# Shaping a minibinder for a methionine sulfoxide reductase

The target was peptide-methionine (R)-S-oxide reductase from Flavobacteriales.

Target sequence: MKFILFIFACICCSAYSQNPKTPNAPAQDLTCQKTDAEWKAQLDDNAYYVLREAGTERPFSGLYNNHYEQGTYKCAGCDAPLYASDNKYDSGSGWPAFDRAVEGAVSYRKDNKLGYTRIELICSSCDGHLGHLFNDGPQQTTGQRHCINSVALVFNAENE

Starting binder sequence: MSKKELKKEILEIKKKIIKAFKKGYTQEEQDALIIELVKLRKKYGDDNPIINALLSGFAGPKSAKLIKKLIKQ

Predicted complex (target, then binder):
């Protein structure tokens, strides 16, 4: 599982299935494309730091760390749906945790900034940094933990 | 072999991390926790997802340099 997940990290869900337009183009494939000045005008300082500068919010500080209402977590930058409340669980890590993303909503990238490989989670629509992927999630479902910064998310409650 | 020992050590360091965060810890306290995590990583393997996850939680600008330095030792 670890090896397969690591190999699949270069191509997130499915390179061919997500293609309404240009699956292979790098930065030009984004559904939501803005300049840094536009992002800075739209986002508050903490959200900009996380989404555009790949920062990490303090553990245990985020709005959604202990939040379990029914609904959808959307990208704070581009409003794309990223995570469903049904996939949220209590990891005890200090950040919101999900066992999977909305299909096609996030992309994966390797980084070695700490001297070992991590898998970065990125919004597929706007390329915003969300957090990191770990393999210590619930084994009964995916075994994955999507460790997400709260400031990268905006929650929309389910209306029934 | 040491799966039981690893579980105990991870529980202990997780408790330290949670207590330190709730009280507001200094950079020095954070550095001490990072050093403990790197020692566990060397003892139990460099690809352990629990240890690597805990390390990533400390990956701010100042701490990232320390983690990278310690991993290379």
């Amino acid at each position: 599982m670890k090896f397969i997940l690591f190999i699949f990290a270069c191509i997130c869900c499915s390179a061919y299935s997500q293609n309404p337009k240009t699956p292979n183009a790098p930065a030009q494939d984004l559904t939501c494309q803005k300049t840094d000045a536009e992002w800075k005008a739209q986002l508050d300082d903490n959200a900009y730091y996380v989404l555009r500068e790949a920062g990490t919010e303090r553990p245990f500080s985020g709005l959604y760390n202990n939040h379990y209402e029914q609904g959808t977590y959307k990208c704070a930058g581009c409003d794309a749906p990223l995570y469903a409340s049904d996939n949220k669980y209590d990891s005890g890590s200090g950040w919101p945790a999900f066992d999977r993303a909305v299909e096609g909503a996030v992309s994966y990238r390797k980084d070695n900034k700490l001297g070992y490989t991590r898998i970065e989670l990125i919004c597929s629509s706007c390329d915003g940094h969300l957090g990191h992927l770990f393999n210590d999630g619930p084994q009964q479902t995916t075994g994955q933990r999507h460790c997400i910064n709260s400031v990268a998310l905006v929650f929309n409650a389910e209306n029934e | 072999m040491s799966k039981k020992e690893l579980k105990k050590e991870i529980l202990e360091i997780k408790k330290k991390i949670i207590k330190a965060f709730k009280k507001g810890y200094t950079q020095e306290e954070q550095d001490a926790l990072i050093i403990e995590l790197v020692k566990l990583r060397k003892k139990y393997g460099d690809d352990n997802p629990i240890i690597n996850a805990l390390l990533s939680g400390f990956a701010g600008p100042k701490s990232a340099k320390l983690i990278k330095k310690l991993i290379k030792q």

All structures and outcomes below are predictions from a structural model, plausible but untested by experiment.

## Helices 3 and 4, facing target Leu114 and Phe134

The first mutant, p.Ala64Lys, was predicted to be very harmful. In the starting design, Ala64 on binder helix 4 only grazed target Leu114, and with lysine there the binder could not be placed with confidence. A long, charged side chain may have been hard to fit beside that hydrophobic residue. The starting design remained the running best.

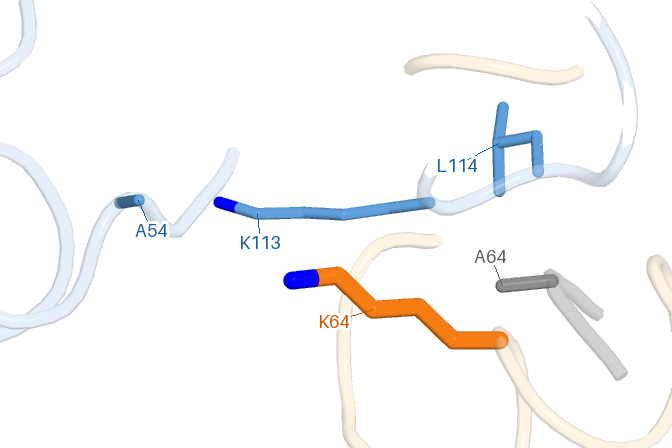
The p.Ala64Lys edit near target Lys113 and Leu114, with the old side chain in gray, the new one in orange and target residues in blue. Each close-up shows one of several predicted models, with close polar atoms joined by dashes; the description keeps to bonds found in a majority of the models.

On helix 3, p.Leu55Met was expected to hurt. The binder's leucine had lightly brushed target Leu114 and Tyr116, while the methionine version had no reliable bound arrangement. Both side chains are hydrophobic, so leucine's branched, less flexible shape may have mattered. Leucine stayed.

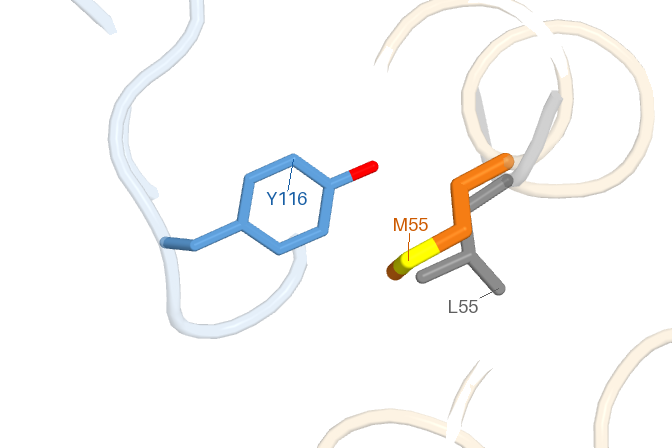
The p.Leu55Met edit beside target Tyr116, with the mutant laid onto the earlier design's pose.

The helix 4 pair p.Ile67Phe + p.Lys68Leu was predicted to be deleterious and was dropped. Binder Ile67 had rested against target Leu114, and Lys68 against Leu114 and Gly115. After the edits, the binder's position became uncertain. The new shapes may have suited this target loop poorly, though the pair alone could not show which was responsible.

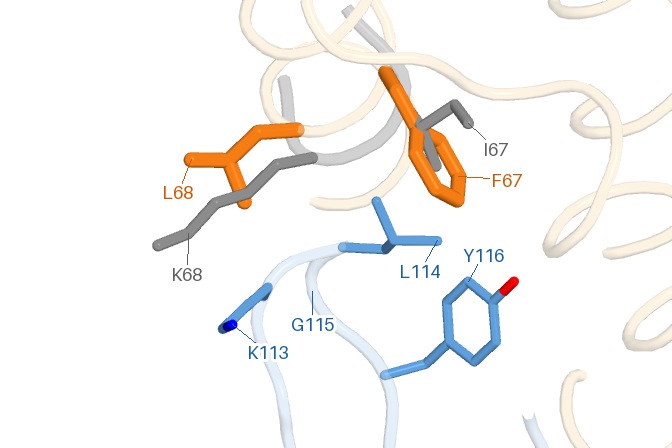
The p.Ile67Phe + p.Lys68Leu mutant laid onto the earlier pose, alongside target Lys113, Leu114, Gly115 and Tyr116.

For p.Pro49Glu, the predicted effect was harmful. Pro49, at the start of binder helix 3, had made glancing contact with target Phe134, Asn135 and Asp136. Glutamate gave no convincing complex, perhaps because it brought a negative charge close to that of Asp136. The running best kept its proline.

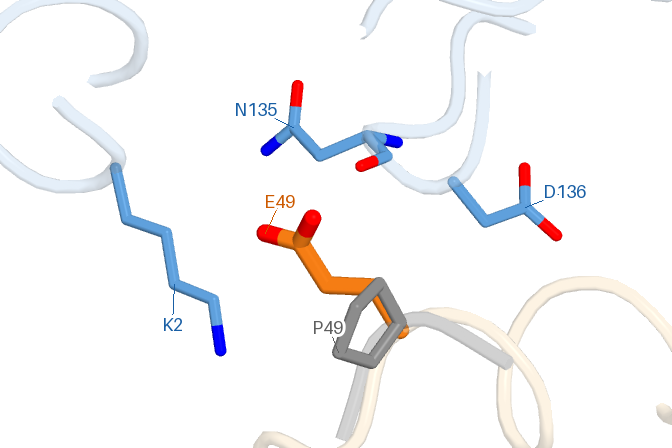
The p.Pro49Glu edit near target Asn135 and Asp136, overlaid on the earlier pose.

Taken alone, p.Lys68Leu was expected to hurt and was set aside. Where the binder's lysine had lain along target Leu114 and Gly115, leucine left no dependable placement. This edit was therefore damaging even without phenylalanine at position 67, and a hydrophobic neighbor was no guarantee that a greasier side chain would fit.

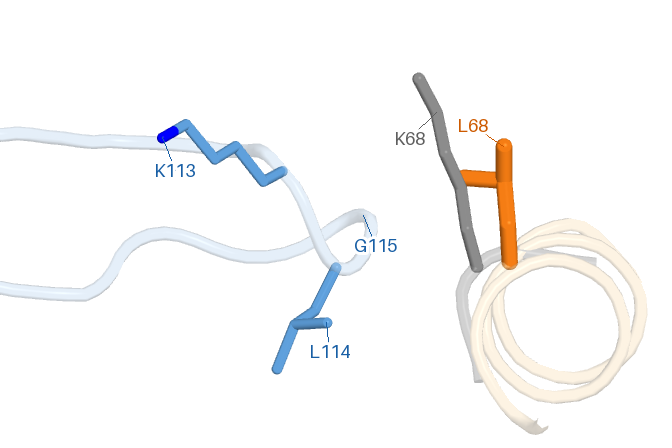
The p.Lys68Leu mutant laid onto the earlier pose, with target Lys113, Leu114 and Gly115.

The mutant p.Ser2Asn + p.Ala53Ser was predicted to be helpful, and it became the running best. Binder position 2, in a loop, made no lasting target contact with either side chain. On helix 3, Ser53 preserved alanine's contact with target Phe134 and added a hydrogen bond to target Arg145. Serine offers a hydroxyl with little extra bulk, which made it the likelier source of the gain, although the edits were never separated.

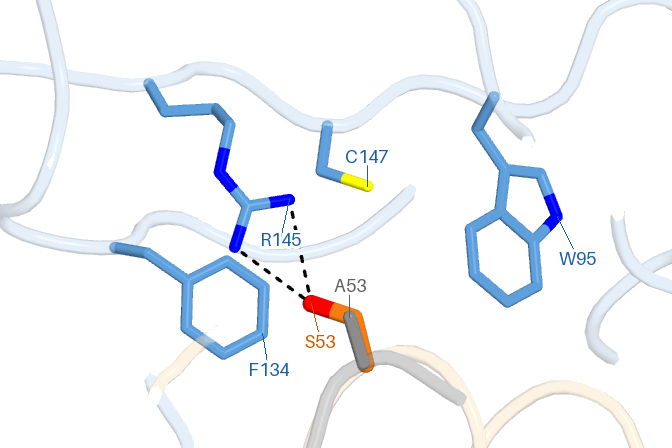
The p.Ala53Ser edit among target Trp95, Phe134, Arg145 and Cys147, with the old binder laid onto the new pose.

## The target loops around Pro59 and Tyr116

Against this new running best, p.Arg41Gln + p.Leu54Phe was predicted to be neutral. On binder helix 2, glutamine met target Tyr116 as arginine had. On helix 3, Phe54 retained leucine's contacts with target Pro59 and Trp95 and also reached Phe60. Elsewhere, binder Leu55 settled against target Tyr116, while binder Phe58 lost contact with target Pro59. The gains and losses may have canceled out, and neither edit was kept.

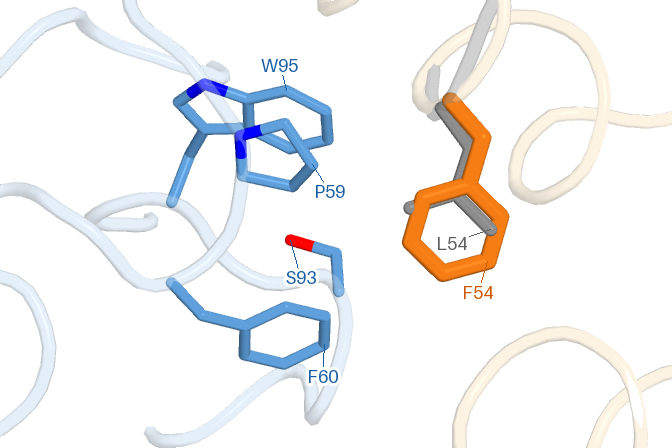
The p.Leu54Phe edit with target Pro59, Phe60, Ser93 and Trp95.

On helix 1, p.Phe21Gly was expected to help greatly, and it was carried forward. The binder's phenylalanine had leaned on target Ser61, whereas glycine had no consistent contact with the target. Losing a contact does not itself explain the gain. One possibility is that the large ring had kept the rest of the binder from seating well.

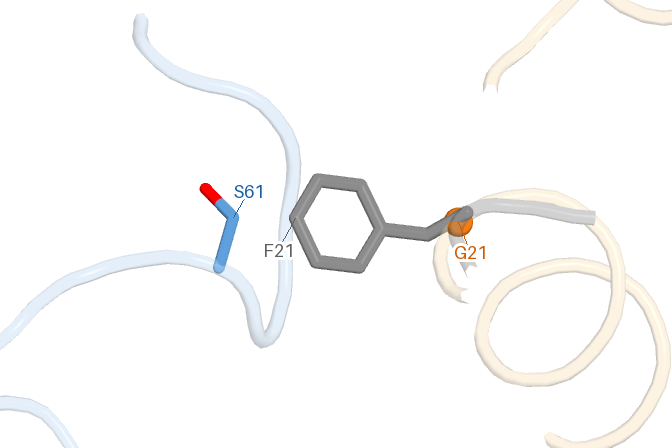
The p.Phe21Gly edit next to target Ser61.

The prediction for p.Arg41Tyr was strongly deleterious, so arginine stayed. Binder Arg41 had lain against target Tyr116, but the tyrosine only skimmed target Arg58 and Pro59. Binder Asn52 also lost its backbone hydrogen bond to target Tyr116, and binder Leu54 came away from target Trp95. These wider losses suggested that the rigid ring shifted how the binder sat.

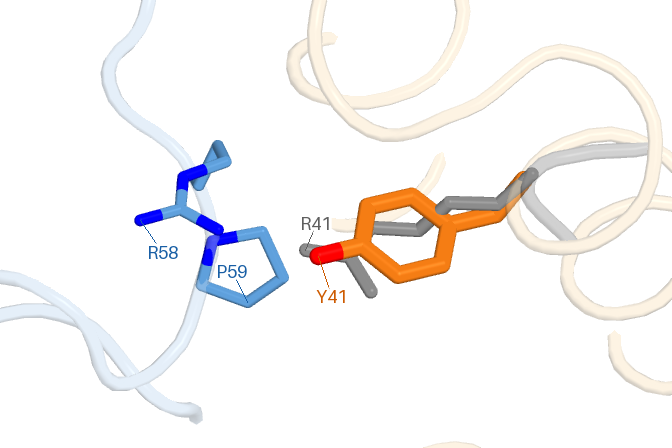
The p.Arg41Tyr edit near target Arg58 and Pro59, with the old binder laid onto the new pose.

Together, p.Phe58His + p.Lys68Phe were expected to hurt badly. Phe58 on binder helix 3 had nestled against target Arg58 and Pro59, with binder Lys68 against target Leu114 and Gly115. The mutant had no trustworthy bound position and was discarded. A smaller, more polar ring at 58 could have weakened packing, or a bulky ring at 68 could have crowded the loop, but their shares could not be told apart.

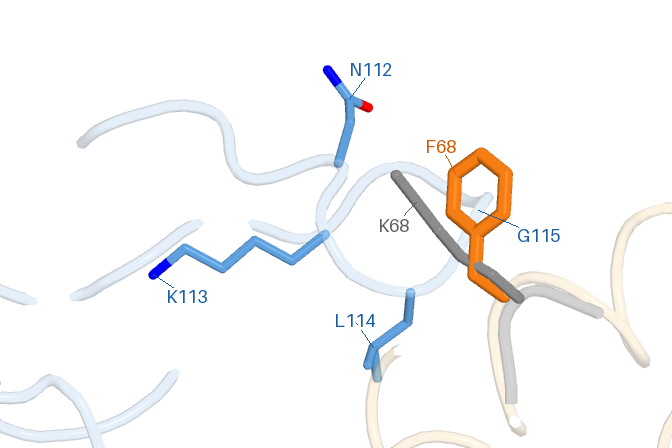
The p.Lys68Phe edit beside target Asn112, Lys113, Leu114 and Gly115.

## Helix 4 and the entrance to helix 3

The mutant p.Ile67Leu was predicted to be very harmful and was not retained. Leucine still touched target Leu114, yet binder Leu54 and Phe58 both lost contact with target Pro59, and binder Lys68 lost target Gly115. Isoleucine and leucine differ only in where they branch, so a small change of shape on helix 4 appeared to spread across the interface.

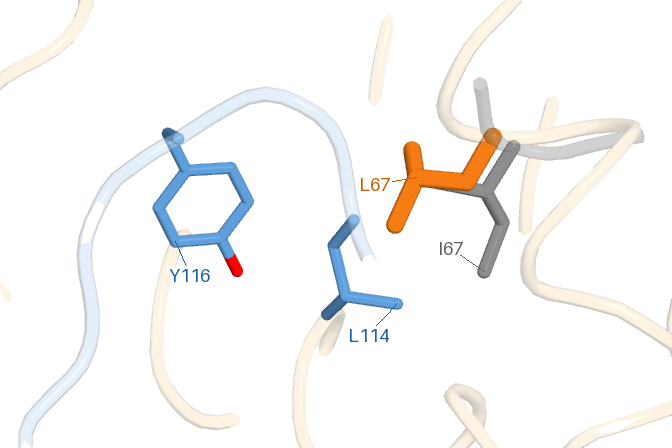
The p.Ile67Leu edit with target Leu114 and Tyr116.

At the start of helix 3, p.Pro49Ala was predicted to be harmless. In the running best, Pro49 now sat against target Phe134 and Asp136 and made a backbone hydrogen bond to target Arg145. Alanine did the same, suggesting that glutamate's earlier trouble came from its charge or size more than from losing the proline ring. With no clear gain, proline remained.

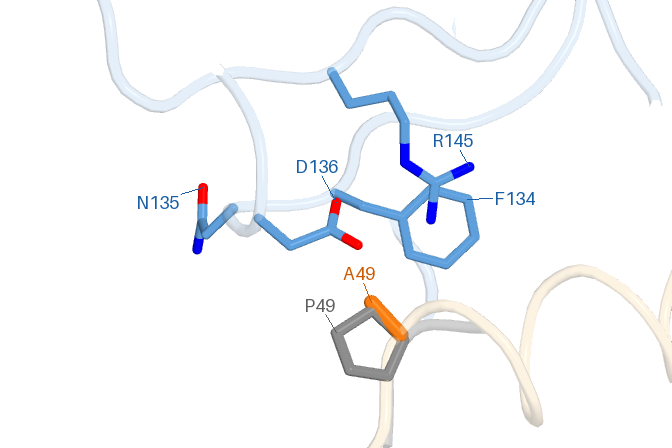
The p.Pro49Ala edit among target Phe134, Asn135, Asp136 and Arg145.

Little change was expected from p.Lys68Ala, which was not adopted. The binder lysine's packing against target Leu114 and Gly115 gave way to faint contact with those residues and Lys113. Lysine's charge and length thus seemed dispensable in this running best. The earlier setback with leucine may have reflected awkward bulk near the loop.

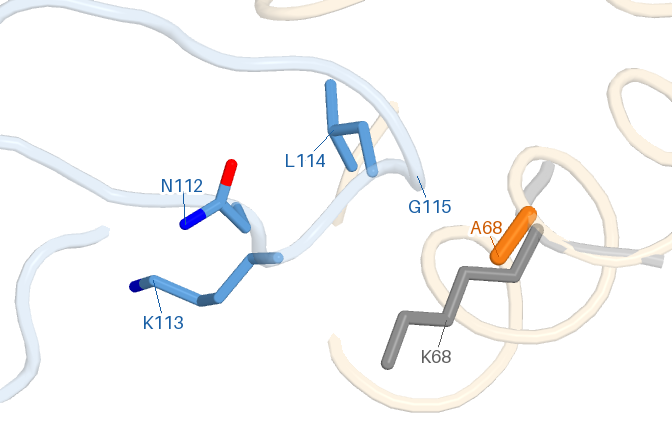
The p.Lys68Ala edit facing target Asn112, Lys113, Leu114 and Gly115.

In the loop just before helix 3, p.Asn48Ile was predicted to be beneficial, and it joined the running best. Neither side chain made persistent contact with the target, and neighboring binder Pro49 lost its backbone hydrogen bond to target Arg145. The contacts did not explain the improvement, though isoleucine might have steadied the binder's own loop.

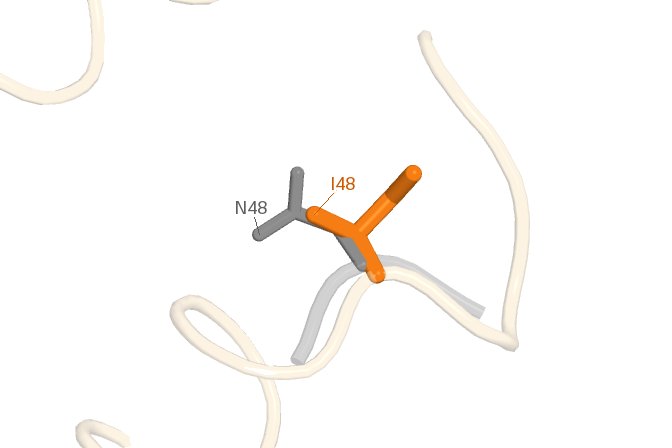
The p.Asn48Ile edit, with no target residue close enough to be drawn.

## Helix 2, facing target Arg58 and Tyr116

The edit p.Gln30Glu was predicted to be neutral. Binder Gln30 had formed a hydrogen bond with target Arg58, and glutamate turned this into a salt bridge. The cost of drawing a charged group away from water may have offset the added attraction. Glutamine was kept.

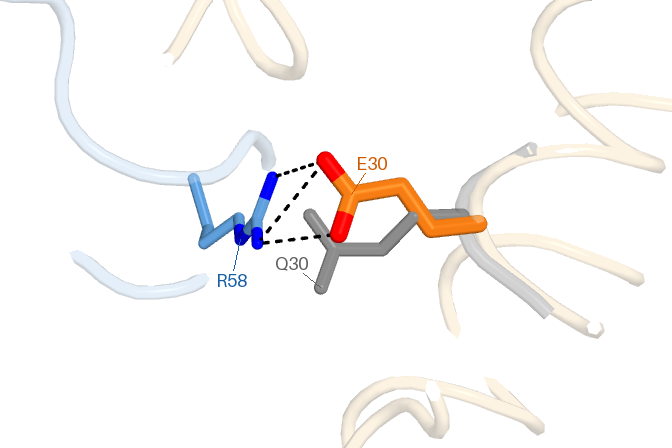
The p.Gln30Glu edit opposite target Arg58.

On its own, p.Arg41Gln was expected neither to help nor to hurt, leaving the running best unchanged. Both binder side chains rested against target Tyr116. Considering the tyrosine result too, this position seemed to suit a flexible side chain, with or without a positive charge.

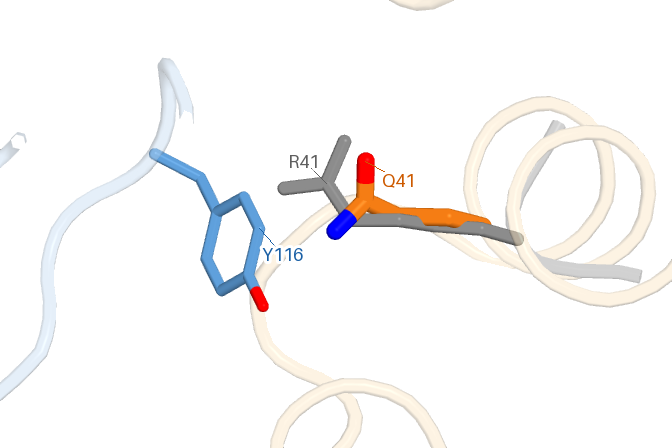
The p.Arg41Gln edit alongside target Tyr116.

## The interface as a whole

The best design overall carried p.Ser2Asn + p.Phe21Gly + p.Asn48Ile + p.Ala53Ser. It was predicted to be far better than the start, with a confidently modeled interface.

Final binder sequence: MNKKELKKEILEIKKKIIKAGKKGYTQEEQDALIIELVKLRKKYGDDIPIINSLLSGFAGPKSAKLIKKLIKQ

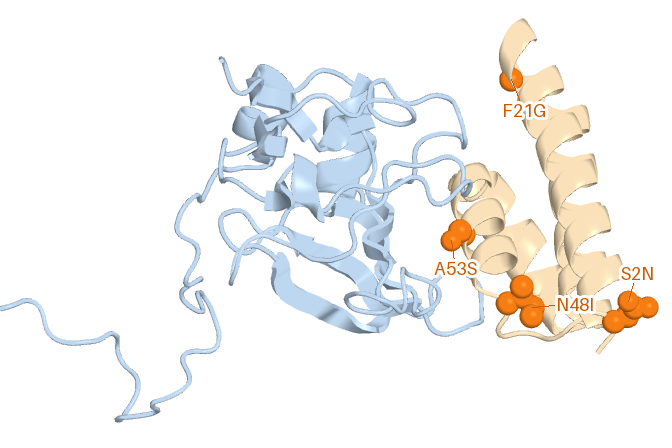
The final complex, with the target in pale blue, the binder in pale orange and side chains that differ from the start as orange spheres.

The predictions favored a binder with helix 3 at the center of the interface. On one side, hydrophobic binder residues Ile17, Ile18, Leu54 and Phe58 together covered target Pro59, Phe60 and Trp95. On the other, binder Leu55, Ala59, Ile67 and Ile71 met target Leu114 and Tyr116. Hydrogen bonds accompanied this packing, including those from binder Asn52, Ser56 and Gly57 to target Tyr116, Arg118 and Arg58, respectively.

Among the binder positions explored, the predictions favored glycine over phenylalanine at 21, isoleucine at 48 and, probably, a small hydrogen-bonding side chain at 53 to reach target Arg145. They accepted glutamine or glutamate at 30, arginine or glutamine at 41, proline or alanine at 49, and lysine or alanine at 68.

They disfavored tyrosine at 41, glutamate at 49, lysine at 64 and leucine at 68. Even methionine for Leu55 and leucine for Ile67 were predicted to hurt, so beside target Leu114 the exact shape of a hydrophobic side chain appeared worth preserving.